# Editing a minibinder against a Cutaneotrichosporon ricin B lectin domain

The target is a ricin B lectin domain-containing protein from Cutaneotrichosporon.

Target sequence: MRYIALAALFALAKAIPTPQDGVAPGEPAPSGEPVPLPTPLPTVALHPNGNAGKCIDVSGGNIAPGTVVQIYDCNGTAAQKFSLARGDGKVFVTGTNYCLQADGNWNGARVRIQRCDKSLRQNWYYTDDDRIAVTGQGLCLDLTDGSDQNGNGLQVWQCGDGNTNQVWTTNVLFA

Starting minibinder: QEEELSEEELEAQEKQWRAQFKRDLEQIWGNPEEKFSKEEREEMFQKFKARKLKQLRKARKAAKKAQ

In silico complex, binder last:
């Protein structure tokens, strides 16, 4: 059953300018069909390598700059709710102005939340084969040491063909 | 009874998957031709395709069972 994700995308209105502000002053509206507004991003849980019992988690539920992102048992809290879609974009903590950011562009750099800004280390690409890459850097969101133990922090690591530690599946929580 | 795609459906699907794979690879690496030979990229595509075929067969099987 396909679910229509109407409300999941409203969380991004706080963090991302929308195209409704793009109409130049004094320009007449086109006489044709109106341009549809961008669809808001769905709210998802993110699961390591298809393990639906484990979730990406903001450590301690502490929605603050620099808080580590980890694996934890899925518990339905705000610490485990993210807004993203396939393709190019940011990974938002749903309903907040906090985004996933890699600490750097090297193997083993930690992943934290930071205030959403223009840093290229907050620019991710969610591939059709379920990898979340820092765009253009050859680095993927990576399950450190392949461990799904609670409290295990996340990193970026060189994207590896077939590396199941870099596979992140989504479960849509609500629109 | 077999849950196979027709030859025509498979051709159309592979064209879409090749385009998507090329976009994904470019977005991950910037310039994948500098990193990987043509043979390496084709091998990577065949793994991607195998995964997509498995997902598609599972989805078609689930859809048929729901009817």
């Amino acid at each position: 059953m396909r679910y229509i994700a109407l409300a999941a995308l409203f969380a991004l209105a706080k963090a991302i300018p929308t195209p409704q502000d793009g109409v130049a002053p004094g320009e007449p509206a086109p006489s044709g069909e109106p341009v549809p507004l961008p669809t808001p991003l769905p709210t998802v849980a993110l699961h390591p390598n298809g393990n639906a019992g484990k979730c990406i988690d903001v450590s301690g539920g502490n929605i603050a700059p620099g808080t580590v992102v980890q694996i934890y048992d899925c518990n339905g809290t705000a610490a485990q709710k993210f807004s993203l879609a396939r393709g190019d974009g940011k990974v938002f903590v749903t309903g907040t102005n906090y985004c996933l950011q890699a600490d750097g562009n090297w193997n083993g750099a930690r992943v934290r939340i930071q205030r959403c800004d223009k840093s290229l280390r907050q620019n991710w690409y969610y591939t059709d084969d379920d990898r979340i890459a820092v765009t253009g850097q050859g680095l993927c969101l990576d399950l450190t040491d392949g461990s799904d133990q609670n409290g295990n922090g996340l990193q970026v690591w060189q994207c590896g063909d077939g590396n199941t530690n870099q596979v992140w599946t989504t479960n849509v929580l609500f629109a | 009874q077999e849950e196979e795609l027709s030859e025509e459906e498979l051709e159309a699907q592979e064209k879409q998957w090749r385009a998507q794979f090329k976009r994904d690879l470019e977005q991950i690496w910037g310039n994948p031709e500098e990193k990987f030979s043509k043979e390496e990229r084709e091998e990577m595509f065949q793994k991607f395709k195998a995964r997509k075929l498995k997902q598609l067969r599972k989805a078609r099987k689930a859809a048929k069972k729901a009817q």

Every structure and change in binding described here comes from computation, and none has been measured.

## Round 1: W29Y

W29, on the binder's first helix, rests against the target's G138, Q158 and C159. The W29Y variant is thought to bind about as well as the starting design, which remains the parent sequence.

Tyrosine keeps the G138 contact, loses Q158 and hydrogen bonds to the backbone of C159. A smaller ring with a polar tip seems an even trade.

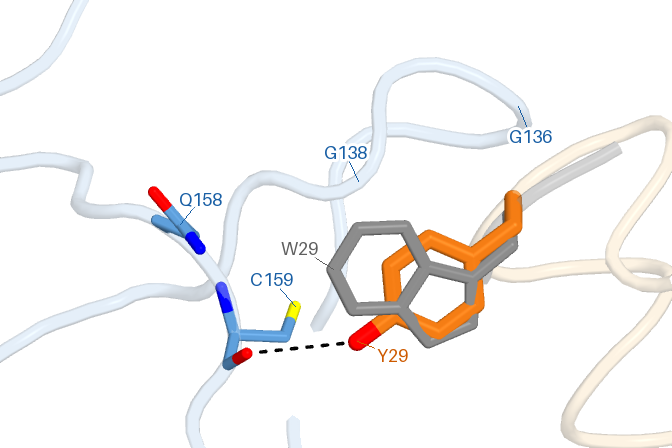
W29Y beside the target's G138, Q158 and C159, with the old side chain in gray, the new one in orange and target residues in blue. Dashes in these pictures mark polar contacts in a single prediction; some don't hold up in repeat predictions, and the text doesn't count them.

## Round 2: R51M

On the binder's second helix, R51 forms a salt bridge with D129 in a target loop. With R51M, affinity probably sinks below that of the parent sequence, so arginine stays.

The variant has no reliable modelled placement. Methionine is long and flexible but uncharged, so losing the attraction to the aspartate is the likely cost.

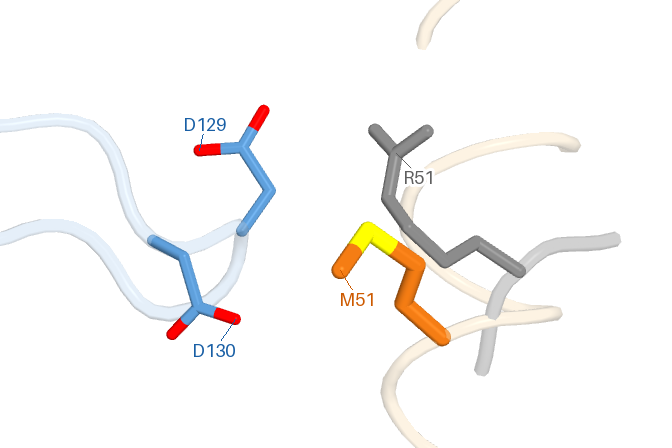
R51M near the target's D129 and D130.

## Round 3: Q27S and K47S

Q27, on the first helix, lies against the target's Y125 and makes a backbone-to-backbone hydrogen bond with G136. K47, on the second, forms a salt bridge with the target's D161. With both changed to serine, predicted binding strength holds steady, and neither edit is kept.

S27 preserves both contacts, S47 only grazes D161, and the binder's F48 gains contact with the target's D128. The K47 salt bridge looks dispensable, although the paired edits could mask each other's effects.

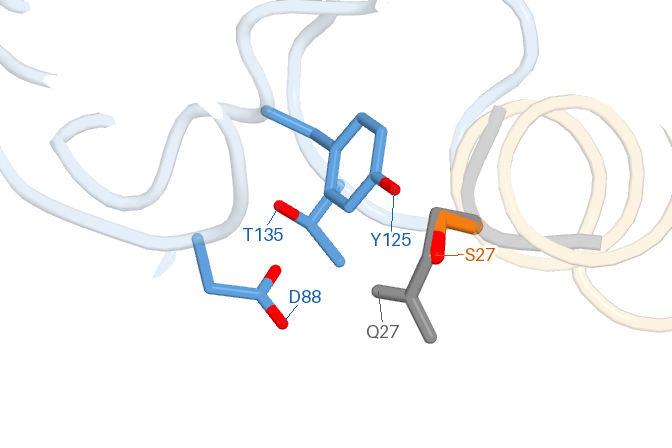
Q27S with the target's D88, Y125 and T135.

## Round 4: K47D

This edit reverses the charge on K47, the lysine paired with the target's D161. Predicted target engagement is greatly reduced, and the parent sequence stands.

No dependable pose emerges. Since serine was tolerated here, the trouble is probably less the missing salt bridge than the repulsion between neighboring aspartates.

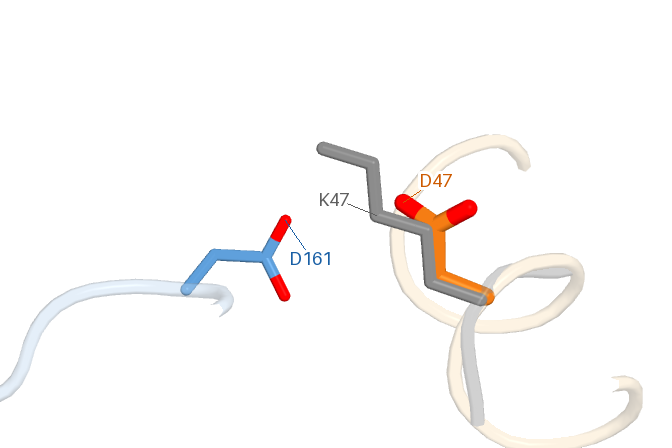
K47D, overlaid on the parent pose, near the target's D161.

## Round 5: I28S

The binder's I28, on the first helix, nestles against the target's T127, A133 and C159, while its backbone hydrogen bonds to the backbone of Q137 and G138. For I28S, the computed verdict on binding is strongly unfavorable, and the edit is dropped.

The complex can no longer be modelled with confidence. Small, polar serine probably cannot replace the hydrophobic packing of a branched isoleucine.

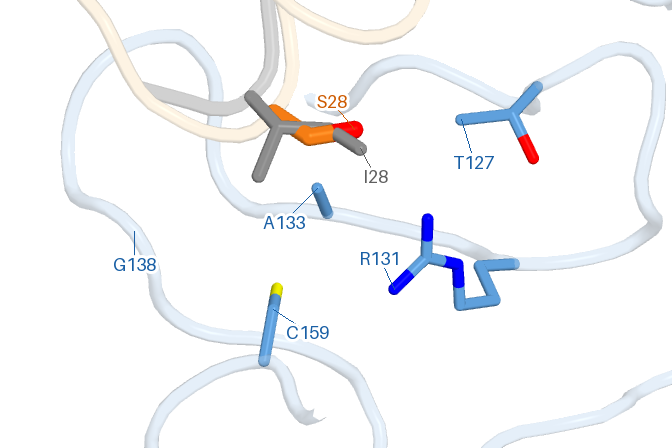
I28S, overlaid on the parent pose, among the target's T127, A133 and C159.

## Round 6: I28A

Now alanine replaces the isoleucine that sits against the target's T127, A133 and C159. I28A is expected to leave the binder far less able to bind, so I28 stays.

Again the placement is uncertain. Alanine is nonpolar and suits helices, which suggests that serine's polarity was not the whole problem: the site seems to need filling.

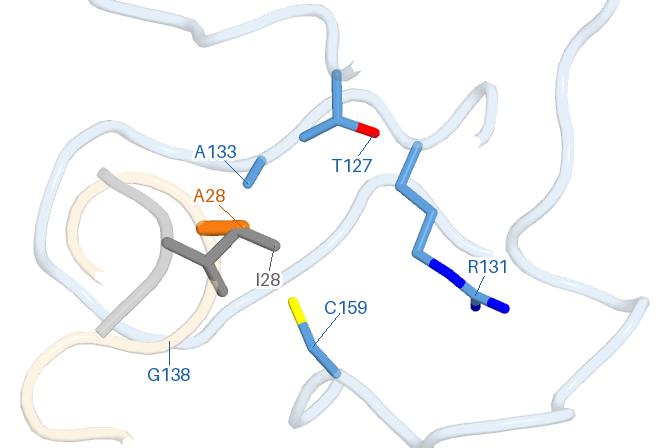
I28A among the target's T127, A133 and C159.

## Round 7: M44K

M44, on the binder's second helix, leans on the target's D161. The M44K variant's predicted affinity rises, and it becomes the parent sequence.

Lysine keeps the contact and adds a salt bridge to D161. Its long hydrocarbon stem can pack much as methionine does, while its positive tip probably makes a better partner for this acidic loop residue.

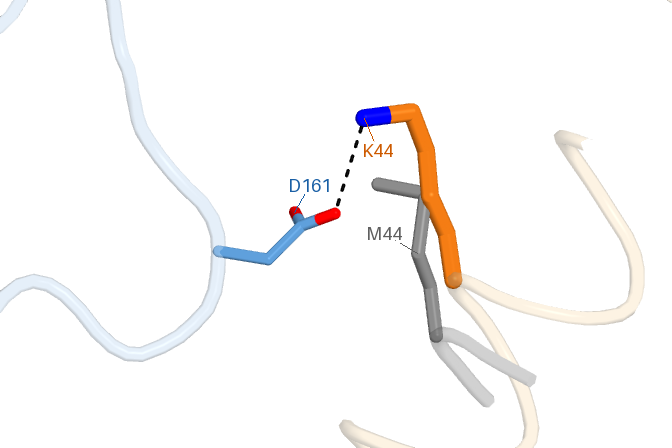
M44K beside the target's D161.

## Round 8: I28Y

Tyrosine brings a large ring to the spot where the binder's I28 meets the target's T127, A133 and C159. Computed binding strength shrinks sharply, and the edit is discarded.

There is no trustworthy pose to inspect. With both smaller and larger replacements faring badly, the likeliest reading is a snug site that isoleucine fills and tyrosine crowds.

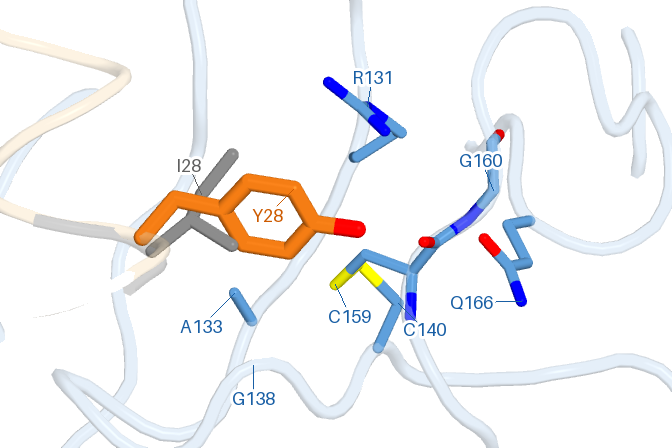
I28Y, overlaid on the parent pose, near the target's R131, A133, G138 and C159.

## Round 9: W29I

This edit swaps the binder's tryptophan, which covers the target's G138, Q158 and C159, for a branched aliphatic residue. The modelled effect is a steep drop in target engagement, so W29 remains.

The variant's position on the target is unresolved. Tyrosine was tolerated, so hydrophobicity alone seems insufficient. A flat ring may lie over the glycine and nearby backbone in a way isoleucine cannot.

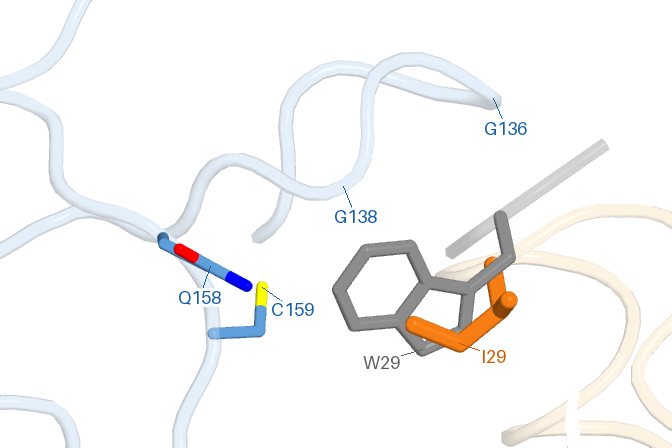
W29I beside the target's G138, Q158 and C159.

## Round 10: K52R

K52, on the binder's second helix, forms a salt bridge with D128 in a target loop. The prediction for K52R is favorable, and the edit joins the parent sequence.

Arginine packs against D128 without that salt bridge, and the binder's Q55 gains a hydrogen bond to the D128 backbone. The benefit may come from the broader arginine head and a better seating of the helix against this loop.

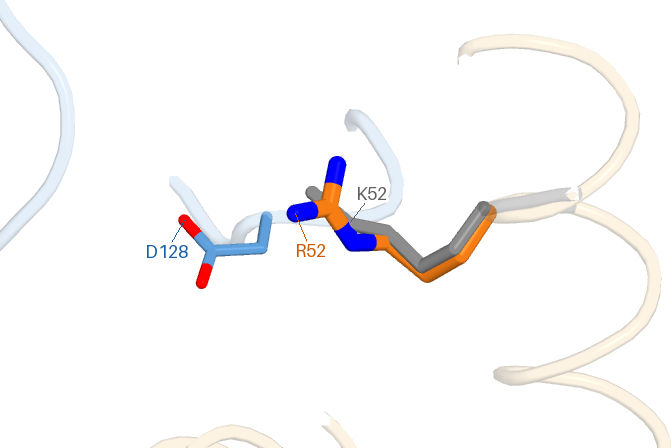
K52R beside the target's D128, with the old binder overlaid on the new pose.

## Round 11: A19I

A19 sits on the binder's first helix and makes no lasting contact with the target. A19I is thought to leave the binder about as able to bind as before, and it is not carried forward.

Isoleucine finds no consistent partner either, so the extra hydrophobic bulk apparently has nothing to work on.

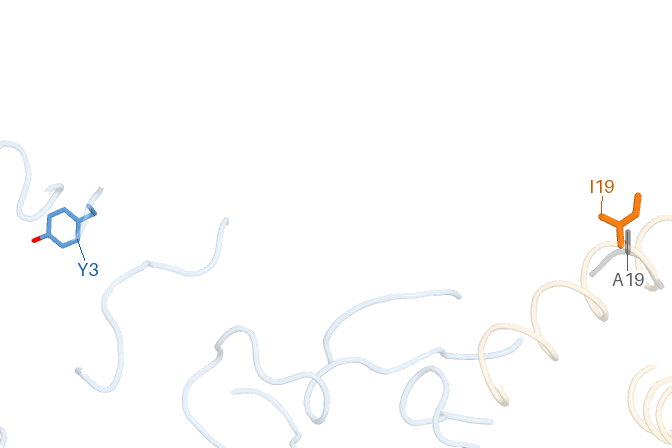
A19I with the target's Y3.

## Round 12: Q27K

The binder's Q27 touches the target's Y125, on a strand, and shares a backbone hydrogen bond with G136. With Q27K, affinity probably climbs far above that of the parent sequence, and the edit is adopted.

Lysine retains both contacts and also reaches the target's D88, packing against it and forming a salt bridge. Serine kept the original contacts without any evident gain, so this new charge pair with another loop is the likely explanation.

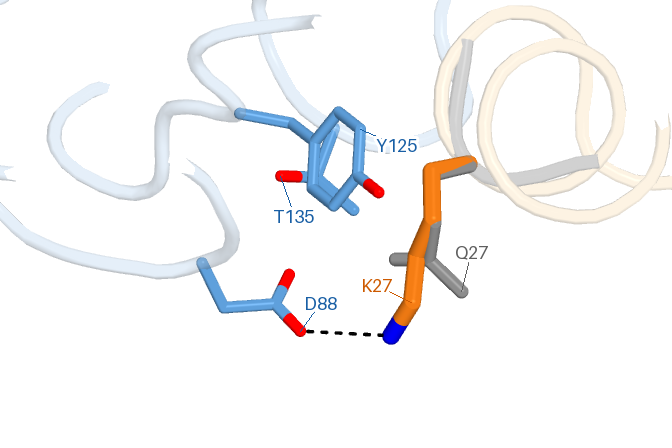
Q27K with the target's D88, Y125 and T135.

## Round 13: R52K and Q55M

On the binder's second helix, R52 rests on the target's D128, while Q55 hydrogen bonds to the D128 backbone and to D130. With R52K and Q55M together, predicted binding weakens, and the parent sequence is unchanged.

K52 recovers its salt bridge, but M55 makes no stable contact. Methionine cannot donate glutamine's hydrogen bonds, and reverting position 52 undoes an earlier gain. Either or both could account for the loss.

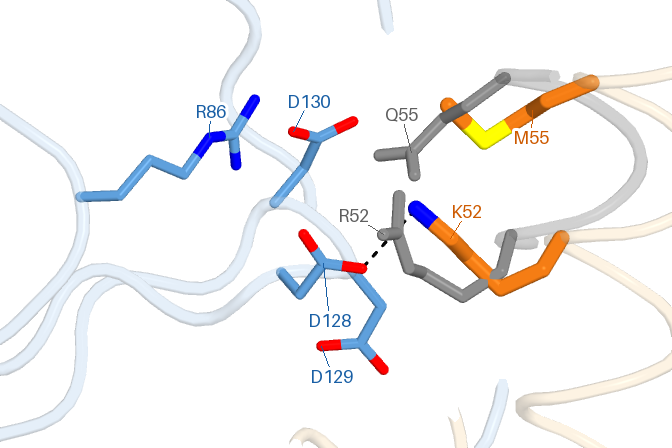
R52K and Q55M near the target's D128, D129 and D130.

## Round 14: Q20E and K47F

Q20, on the binder's first helix, touches the target's D128. K47 still lies against the target's D161 but no longer forms a salt bridge with it. Together, Q20E and K47F improve modelled target engagement, and both enter the parent sequence.

F47 spreads over the target's D161 and G162, plausibly adding packing while the binder's K44 supplies the positive charge. E20 still touches D128, as the binder's D24 now does too. E20 also puts like charges close together, so the contacts do not clearly explain its role, and neither edit can be credited alone.

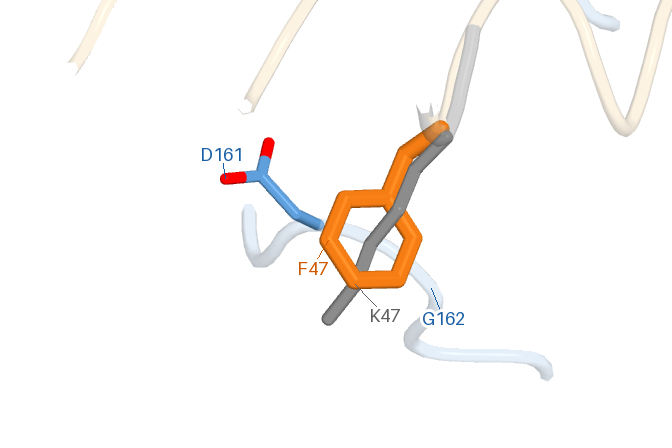
K47F beside the target's D161 and G162.

## Round 15: D24V and R52K

D24, on the binder's first helix, hydrogen bonds to the target's Y125 and the D128 backbone. It packs against Y125, T127 and D128, despite the nearby negative charges of D128 and D129. R52 also contacts D128. For D24V with R52K, the computed verdict is heavily unfavorable, and both edits are dropped.

The binder shifts, leaving V24 only brushing Y125 and T127, and K52 only brushing D128. The binder's E20 loses its packing on D128, and F48 comes off D128 and D129. Valine's inability to make side-chain hydrogen bonds is a plausible cause, but the reversion at 52 may contribute.

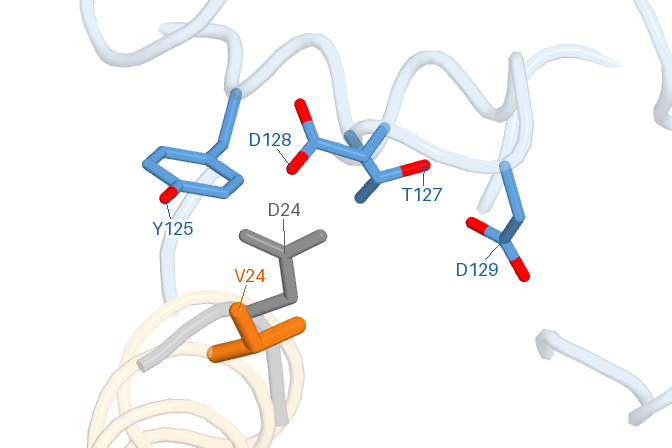
D24V near the target's Y125, T127, D128 and D129.

## Round 16: D24H

Here only D24 changes, with histidine replacing the aspartate that hydrogen bonds to the target's Y125 and D128 backbone. D24H is expected to leave the binder much less able to bind, so the parent sequence stands.

The pose moves again, and H24 touches only the target's T127. The binder's R52 gains a salt bridge with D128, but E20 and F48 lose contact with that residue. Aspartate's compact hydrogen-bonding geometry apparently matters more than relieving repulsion from its acidic neighbors.

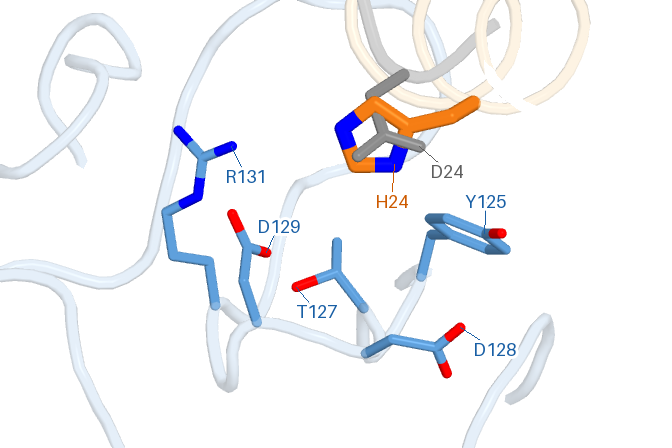
D24H near the target's Y125, T127, D128 and D129.

## The resulting design

The best design overall carries Q20E, Q27K, M44K, K47F and K52R. It is predicted to bind far better than the starting minibinder, with a confidently modelled interface.

Final sequence: QEEELSEEELEAQEKQWRAEFKRDLEKIWGNPEEKFSKEEREEKFQFFKARRLKQLRKARKAAKKAQ

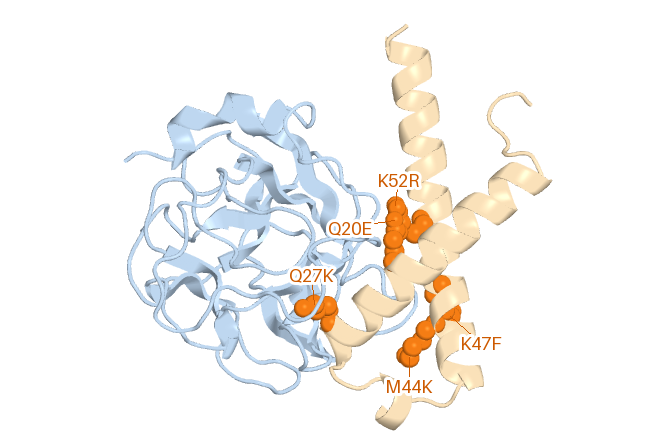
The final complex, with the target in pale blue, the binder in pale orange and side chains that differ from the start as orange spheres.

## What this target wants from a binder

The predictions favor a closely fitted core on the binder's first helix: isoleucine at 28 against the target's T127, A133 and C159, an aromatic ring at 29 over G138, and aspartate at 24 hydrogen bonding to Y125 and the D128 backbone.

Around that core, they favor positive side chains that reach the target's aspartates: K27 to D88, K44 to D161, R52 to D128, and R51 to D129 and D130, with its salt bridge ending up on the latter. The binder's R23 also pairs with D128, though it was never edited. Packing from F47 and F48 and hydrogen bonds from Q55 round out the interface, with none of these tested alone.

The predictions argue against shrinking or enlarging the binder's I28, replacing the ring at 29 with isoleucine, giving up the hydrogen bonds of D24, removing the charge at 51, or putting aspartate at 47. Yet the favored design keeps E20 and D24 beside acidic target residues, so charge is best judged one position at a time, alongside shape and hydrogen bonding.